Client: What is the target?

Consultant: It is a FecR domain-containing protein from Pseudomonadota, possibly just one domain of it.

Client: Where is the site? We start from an 87-residue minibinder.

The target sequence is: MSSVAMVVAVLACAASGAQAQENRFAGIMKVVRGDVQVQRQEQKLPAQVGDKLYSGDRIVTAADAAAGITLRDDTLMSLGPKTSFVLEDFKFNESSGDGNIAVRVAKGTLRYVSGLIGKHAPERQQVATPTATIGIRGTDFIVEVGDE

The starting binder is: EKKFYGEEELKEAIKNLKDGDNVEVEFSDEDGNYVEIEIKKENGKVVAFIYSEDENSDELIQHARKLLKKYLGSDIVIAIFFKDIFQ

Predicted complex (target, then binder):
């Protein structure tokens, strides 16, 4: 009686968590060169091509590293060496094209090419840095933060 | 070596930069390519912008980045915008 009930409760919790995470991925890691790490809820994971990325993920590149990301709205992001980047929020409704993108570059380099969200509504994109939120002008831009 | 123009204007703009200022400097090369540099200072924090109208301006942009770091420090935030296709 108690052993069966305990097993059922554990399985139900695991299933719920997996479904929620799968329905909320923001994008895919498309390029990994050198030492690239995804930090998620205090876990540090080596990045691999094909990895799903979620809102709240931090991506860190080493001195000779680079990463390429494609979001579900076709936004392209390239991270250069020595970059600390956070995908703070991504929401995208594929039927309406509505959405929101918020990212933060704490240091390093971001190349950003807008996808459907940014081309439809440029004001729904935000790139934050330690000194300012960047006023986006155009659909293809680079933000560089920090030393070197 | 390719020649670039605008460094003295950039130095003077930075020297005179005060809180609340938004200054613009044209930076160009001997081939007639040019970019606009915009420098904003608010609350003691400086951000530089490079606006490029020409896809053949990569060397000019790289030189402008070097000069901005030289005169404003290596930790400056630089945003580079390429030809505005929203027009």

Consultant: The site centres on the target's strand from Asp140 to Glu144 and its flanking loops. Residues numbered above 100 are the target's, and the rest are the binder's. All structures and binding outcomes here are computer predictions, not measurements.

The binder's fourth strand pairs with that strand through backbone hydrogen bonds from Ile78, Ile80 and Phe82. Phe81 and Phe82 pack against the target, while Arg65 and Lys69, on the second helix, form salt bridges with Glu144. Each variant is compared with the working design, the best so far.

Client: What does V77G/A79V do? Val77 packs on Thr129, Thr131 and Val145, while Ala79 grazes Ile134, Ile142 and Val143.

Consultant: The modelled interaction gets weaker. Val79 packs on Ile134, Phe141 and Val143, and Asp84 gains a hydrogen bond to Thr139, but Gly77 only brushes Thr131 and Glu144. Losing the side chain at 77 may cost more than those gains return.

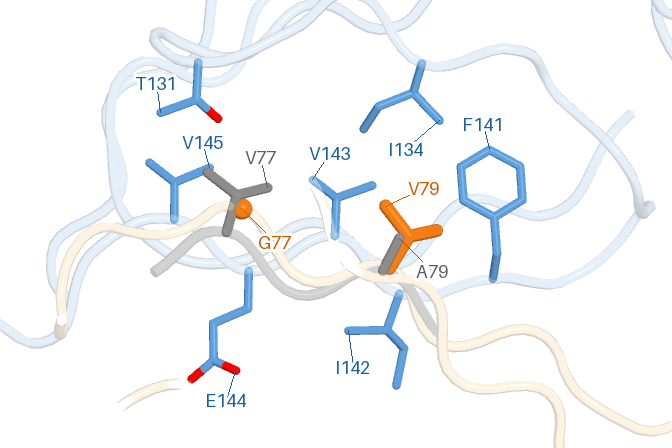
V77G/A79V near Thr131, Ile134 and Phe141 to Val145, with old side chains gray, new ones orange and target residues blue. In every panel, a dashed line is a polar contact in that particular model; a bond that most other predictions lack is treated as absent in the text.

Client: And S74A/F82H? Ser74 shares a backbone hydrogen bond with Asp147, and Phe82 packs on Asp140, Phe141 and Ile142.

Consultant: This weakens the modelled interaction. Both backbone bonds survive, and Ala74 adds packing on Asp147. His82, smaller and more polar, loses the phenyl ring's packing, which is the likelier cause.

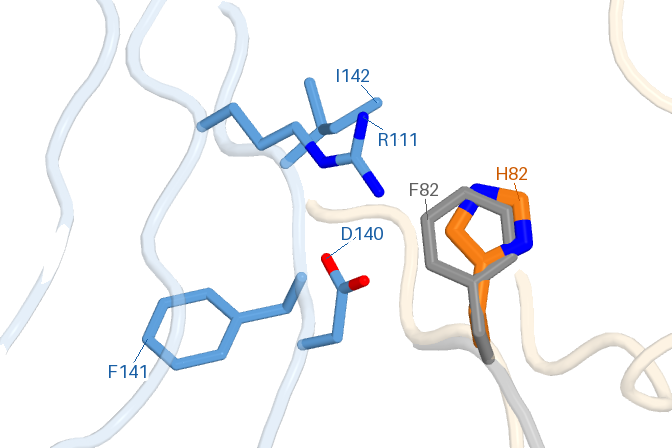
F82H beside the target's Arg111, Asp140, Phe141 and Ile142.

Client: What about R65K/I76N? Arg65 pairs with Glu144, and Ile76 lightly touches Glu144 to Gly146.

Consultant: The modelled interaction is essentially unchanged. Lys65 keeps the salt bridge, suggesting either positive side chain serves, and Asn76 makes a backbone hydrogen bond with Gly146. The starting binder remains the working design.

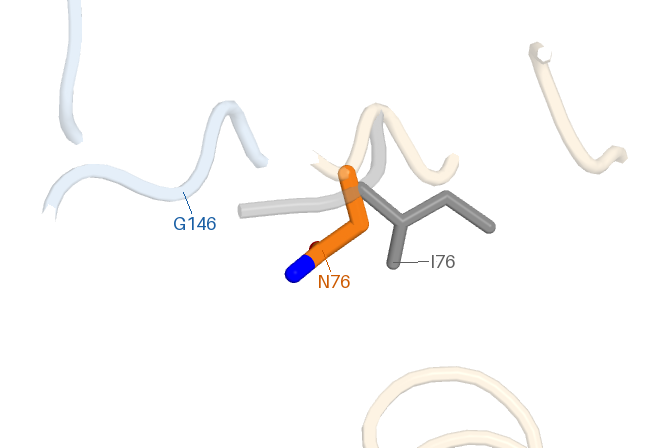
I76N next to the target's Gly146.

Client: How does V77L/I78N fare? Val77 rests on the two threonines and Val145, and Ile78 pairs its backbone with Glu144.

Consultant: The modelled interaction becomes far weaker, and the binder has no reliable placement. Asparagine favors strands less than isoleucine does and might loosen the pairing, though leucine could also fit poorly at 77.

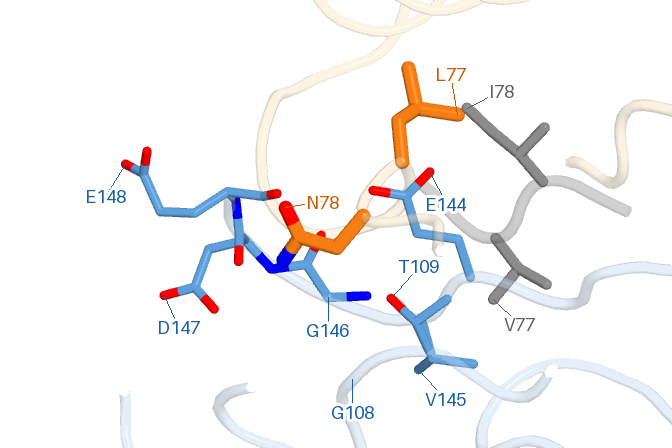
V77L/I78N laid onto the earlier design's pose, near the target's Gly108, Thr109 and Glu144 to Glu148.

Client: And E1S/I76V? Glu1 has no lasting target contact, and Ile76 only skims the site.

Consultant: The modelled interaction holds about level. Ser1 stays clear and Val76 grazes Glu144 and Gly146. Elsewhere, Glu55 gains a salt bridge with Arg111 but sits near the like-charged Asp140, so those effects may cancel.

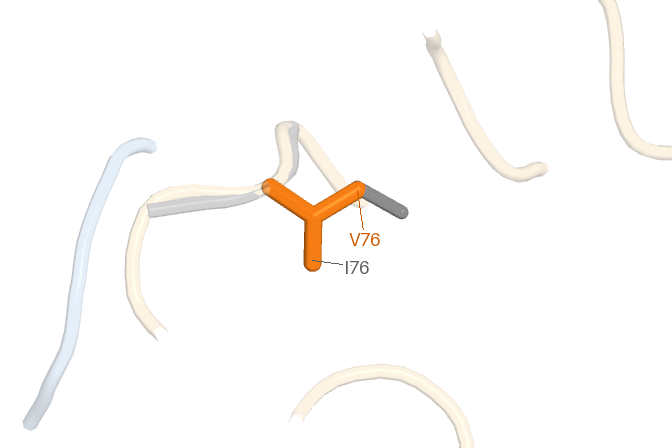
I76V, with no target residue close enough to draw.

Client: What happens with Y51Q/I78Y? Tyr51 packs on Arg137, and Ile78 is in the paired strand.

Consultant: Here the modelled interaction is weaker, with no dependable pose to inspect. Glutamine removes a ring that lies against the arginine, and tyrosine may be too bulky at 78. Either could be responsible.

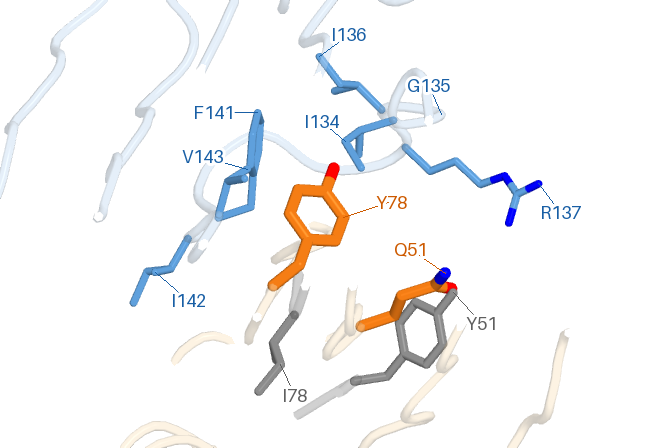
Y51Q/I78Y with the target's Ile134 to Arg137 and Phe141 to Val143.

Client: What of I76V/I80E? Ile76 lies at the margin, and Ile80 shares backbone hydrogen bonding with Ile142.

Consultant: The modelled interaction weakens sharply, and the binder's position becomes uncertain. Val76 is tolerated in an earlier variant, so suspicion falls on Glu80. A charge in this hydrophobic strand plausibly disturbs its packing or pairing.

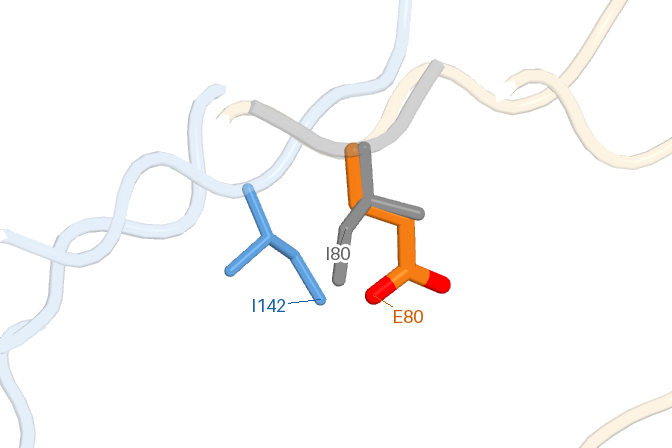
I80E opposite the target's Ile142.

Client: And Q62E/H63R? Both sit on the second helix, without steady target contact.

Consultant: The modelled interaction gets stronger, and this becomes the working design. Neither new residue holds a contact with the target, so the interface does not explain the gain.

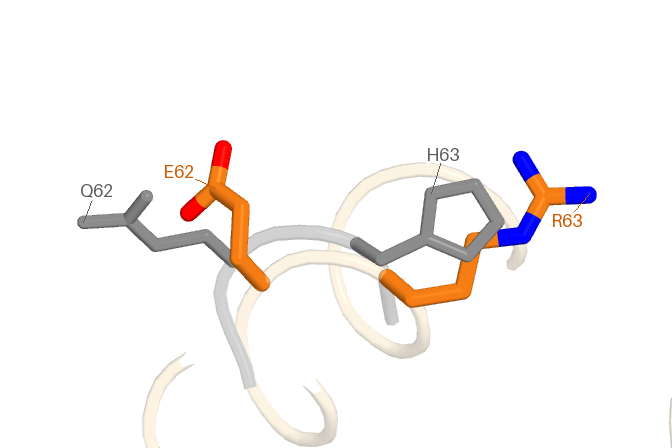
Q62E/H63R, with no target residue near enough to show.

Client: What does D75L/F81V do? Asp75 grazes Gly146, and Phe81 packs on Ile134, Ile136, Arg137 and Phe141.

Consultant: There is little change in the modelled interaction, so neither substitution is kept. Val81 only brushes Gly138, Asp140 and Phe141, and Phe82 loses its packing on Phe141. However, Leu75 packs on Asp147 and Ile85 on Arg137, which may compensate.

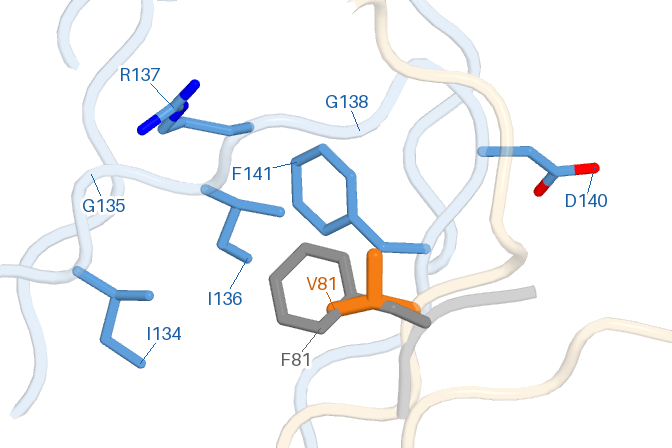
F81V among the target's Ile134 to Gly138, Asp140 and Phe141.

Client: How about D58E/D84F? Asp58 has no steady contact, while Asp84 now packs on Gly138 and hydrogen bonds to Thr139.

Consultant: The pair strengthens the modelled interaction and joins the working design. Glu58 stays off the target, and Phe84 trades the aspartate's contacts for packing on Arg137. A ring can lie along arginine's flat, charged end, a plausible source of the gain, though the two substitutions are not separated.

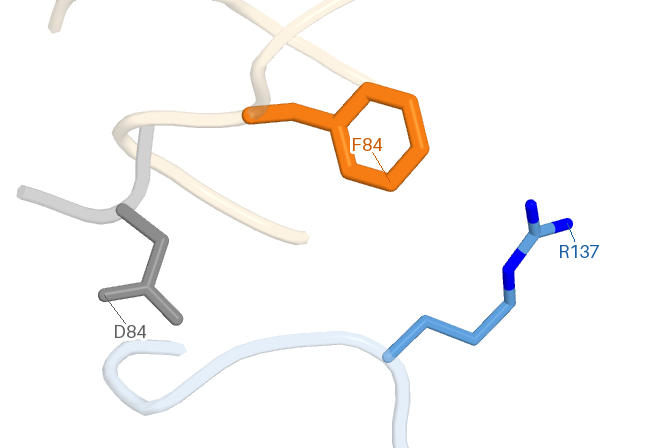
D84F by the target's Arg137, with the old binder laid onto the new pose.

Client: And I76Q/F81N? Ile76 brushes Glu144 and Gly146, and Phe81 packs on Ile136, Arg137 and Phe141.

Consultant: A much weaker modelled interaction results. Gln76 makes a backbone bond with Gly146, but Asn81 barely reaches the target, and Val77 loses its packing on Thr131. Since valine is tolerated at 81 alongside Leu75, the trouble may be polarity on a hydrophobic patch more than size alone.

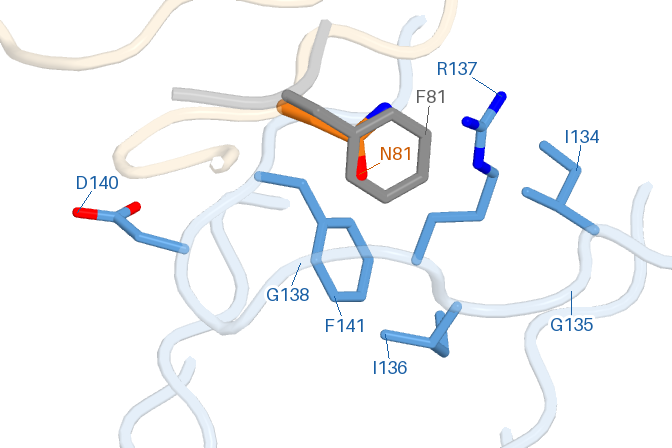
F81N facing the target's Ile134 to Gly138, Asp140 and Phe141.

Client: What about E38Q/K69N? Glu38 just touches Arg137, and Lys69 forms a salt bridge with Glu144.

Consultant: The modelled interaction loses strength. Gln38 still grazes Arg137, whereas the short, neutral Asn69 makes no steady contact. The missing salt bridge is the likelier explanation.

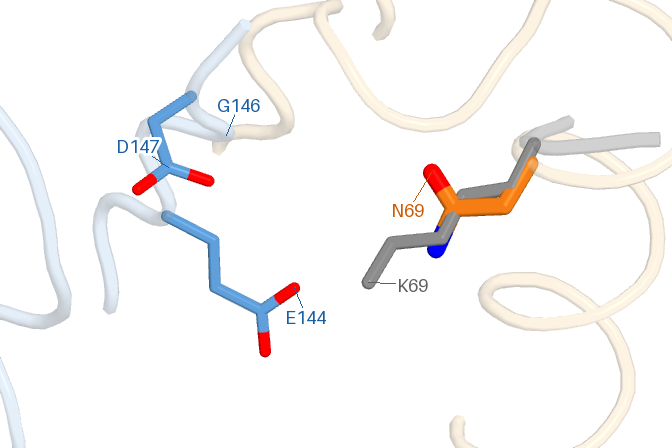
K69N near the target's Glu144, Gly146 and Asp147.

Client: And K69H/I78W? Both old residues meet Glu144, Lys69 by charge and Ile78 through its backbone.

Consultant: The modelled interaction is far weaker, with no trustworthy pose. Histidine is mostly uncharged and a poor stand-in for lysine, while tryptophan may crowd the strand. Their shares of the loss are unclear.

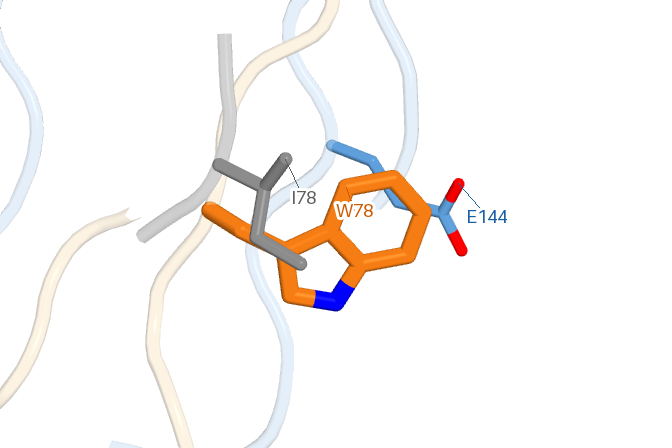
I78W beside the target's Glu144.

Client: How does Y51H/F82N turn out? Tyr51 now packs on and hydrogen bonds to Arg137. Phe82 covers Arg111 and Asp140 to Ile142, with a backbone bond to Asp140.

Consultant: It weakens the modelled interaction greatly. His51 only grazes Arg137, and Asn82 only Asp140. Phe81 also loses Ile136, and Phe84 loses Arg137, suggesting that these aromatic residues support one another's placement.

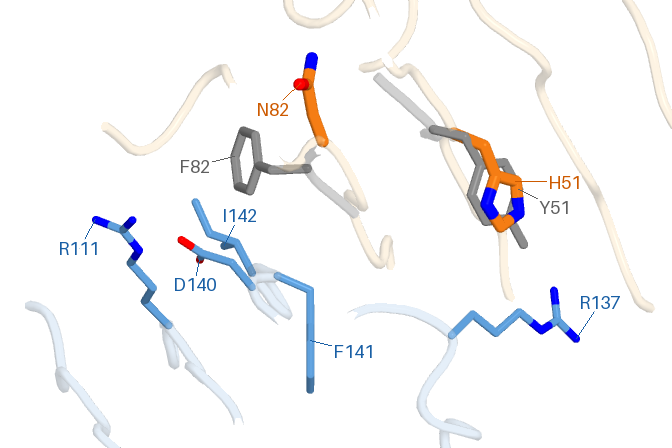
Y51H/F82N with the target's Arg111, Arg137 and Asp140 to Ile142.

Client: What about F81Q/F82Y? Phe81 lies on Ile136, Arg137 and Phe141, and Phe82 on Arg111 and the target strand.

Consultant: The modelled interaction gets much weaker. Gln81 hydrogen bonds to the backbone of Arg137 and Gly138 but packs only on Phe141, while Tyr82 retains just its Asp140 contacts. Tyr51's hydrogen bond to Arg137 disappears, as does packing by Val77 on Thr131 and Phe84 on Arg137. The new polar bonds apparently cannot replace so much packing.

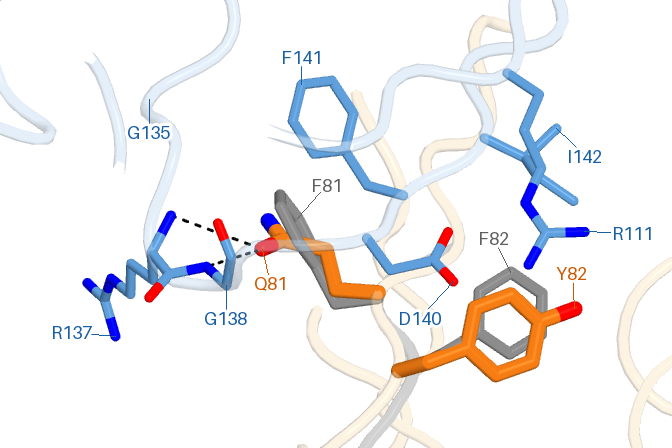
F81Q/F82Y around the target's Arg111, Gly135, Arg137, Gly138 and Asp140 to Ile142.

Client: And N56D/V77D? Asn56 has no steady contact, and Val77 packs on Thr129, Thr131 and Val145.

Consultant: The modelled interaction grows stronger, making this the working design. Asp56 stays off the target. Asp77 hydrogen bonds to both threonines and the Gly146 backbone, and still packs on Thr129. A short carboxylate seems well matched to these hydrogen bond donors, though Asp56 may contribute too.

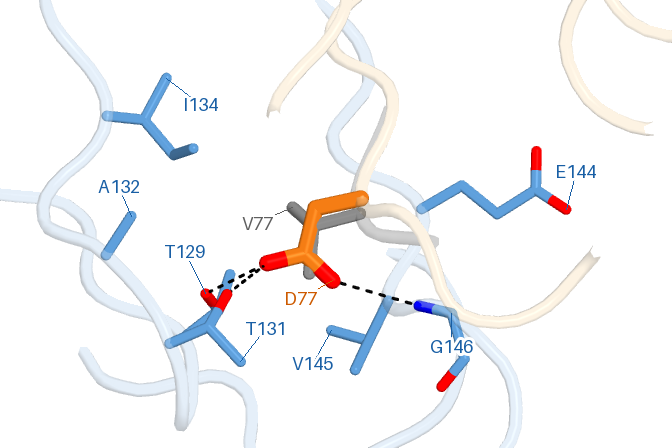
V77D among the target's Thr129, Thr131, Ala132, Ile134 and Glu144 to Gly146.

Client: What does I78Q/F84L do? Ile78 pairs with Glu144, and Phe84 packs on Arg137.

Consultant: It leaves the modelled interaction far weaker and the pose unresolved. Leucine lacks the ring that lies on the arginine, and glutamine lacks the branching near the backbone that suits a strand. Both may matter.

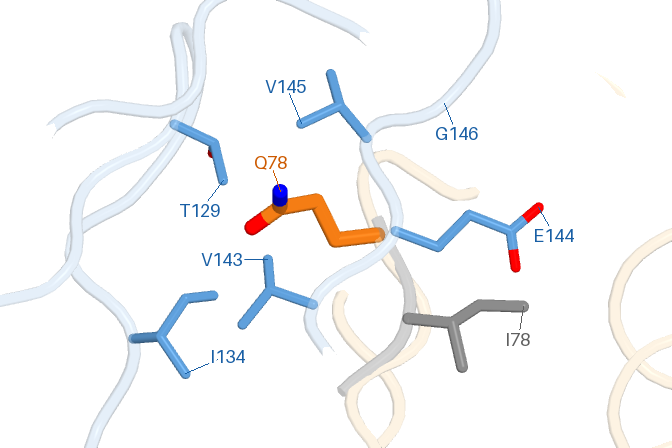
I78Q laid onto the earlier design's pose, near the target's Thr129, Ile134 and Val143 to Gly146.

Client: Which design is best overall?

Consultant: The one carrying N56D/D58E/Q62E/H63R/V77D/D84F. Its modelled interaction is far stronger than the starting binder's, and its interface is confidently predicted. Of the six new residues, only Asp77 and Phe84 make steady target contact.

Its sequence is: EKKFYGEEELKEAIKNLKDGDNVEVEFSDEDGNYVEIEIKKENGKVVAFIYSEDEDSEELIERARKLLKKYLGSDIDIAIFFKFIFQ

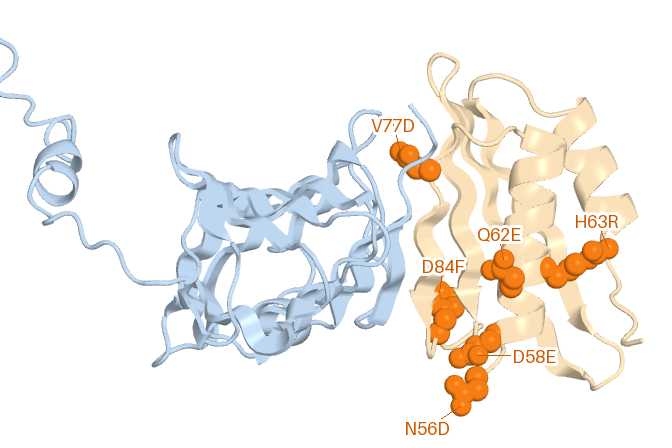
The whole final complex, with the target pale blue, the binder pale orange and side chains that differ from the start as orange spheres.

Client: So what does this target want from a binder?

Consultant: The predictions favor a strand paired with Asp140 to Glu144, with isoleucine at 78 and 80. They favor phenylalanine at 82 and a hydrophobic residue at 81, where phenylalanine packs more fully than valine. Aromatic rings at 51 and 84 suit Arg137, positive side chains at 65 and 69 suit Glu144, and aspartate at 77 suits Thr129 and Thr131. Position 76 appears tolerant.

They disfavor polar or bulky replacements at 78, a charge at 80, more polar residues at 81 or 82, glycine at 77 and loss of the charge at 69. Every variant changes two residues, so each preference is an inference from paired substitutions.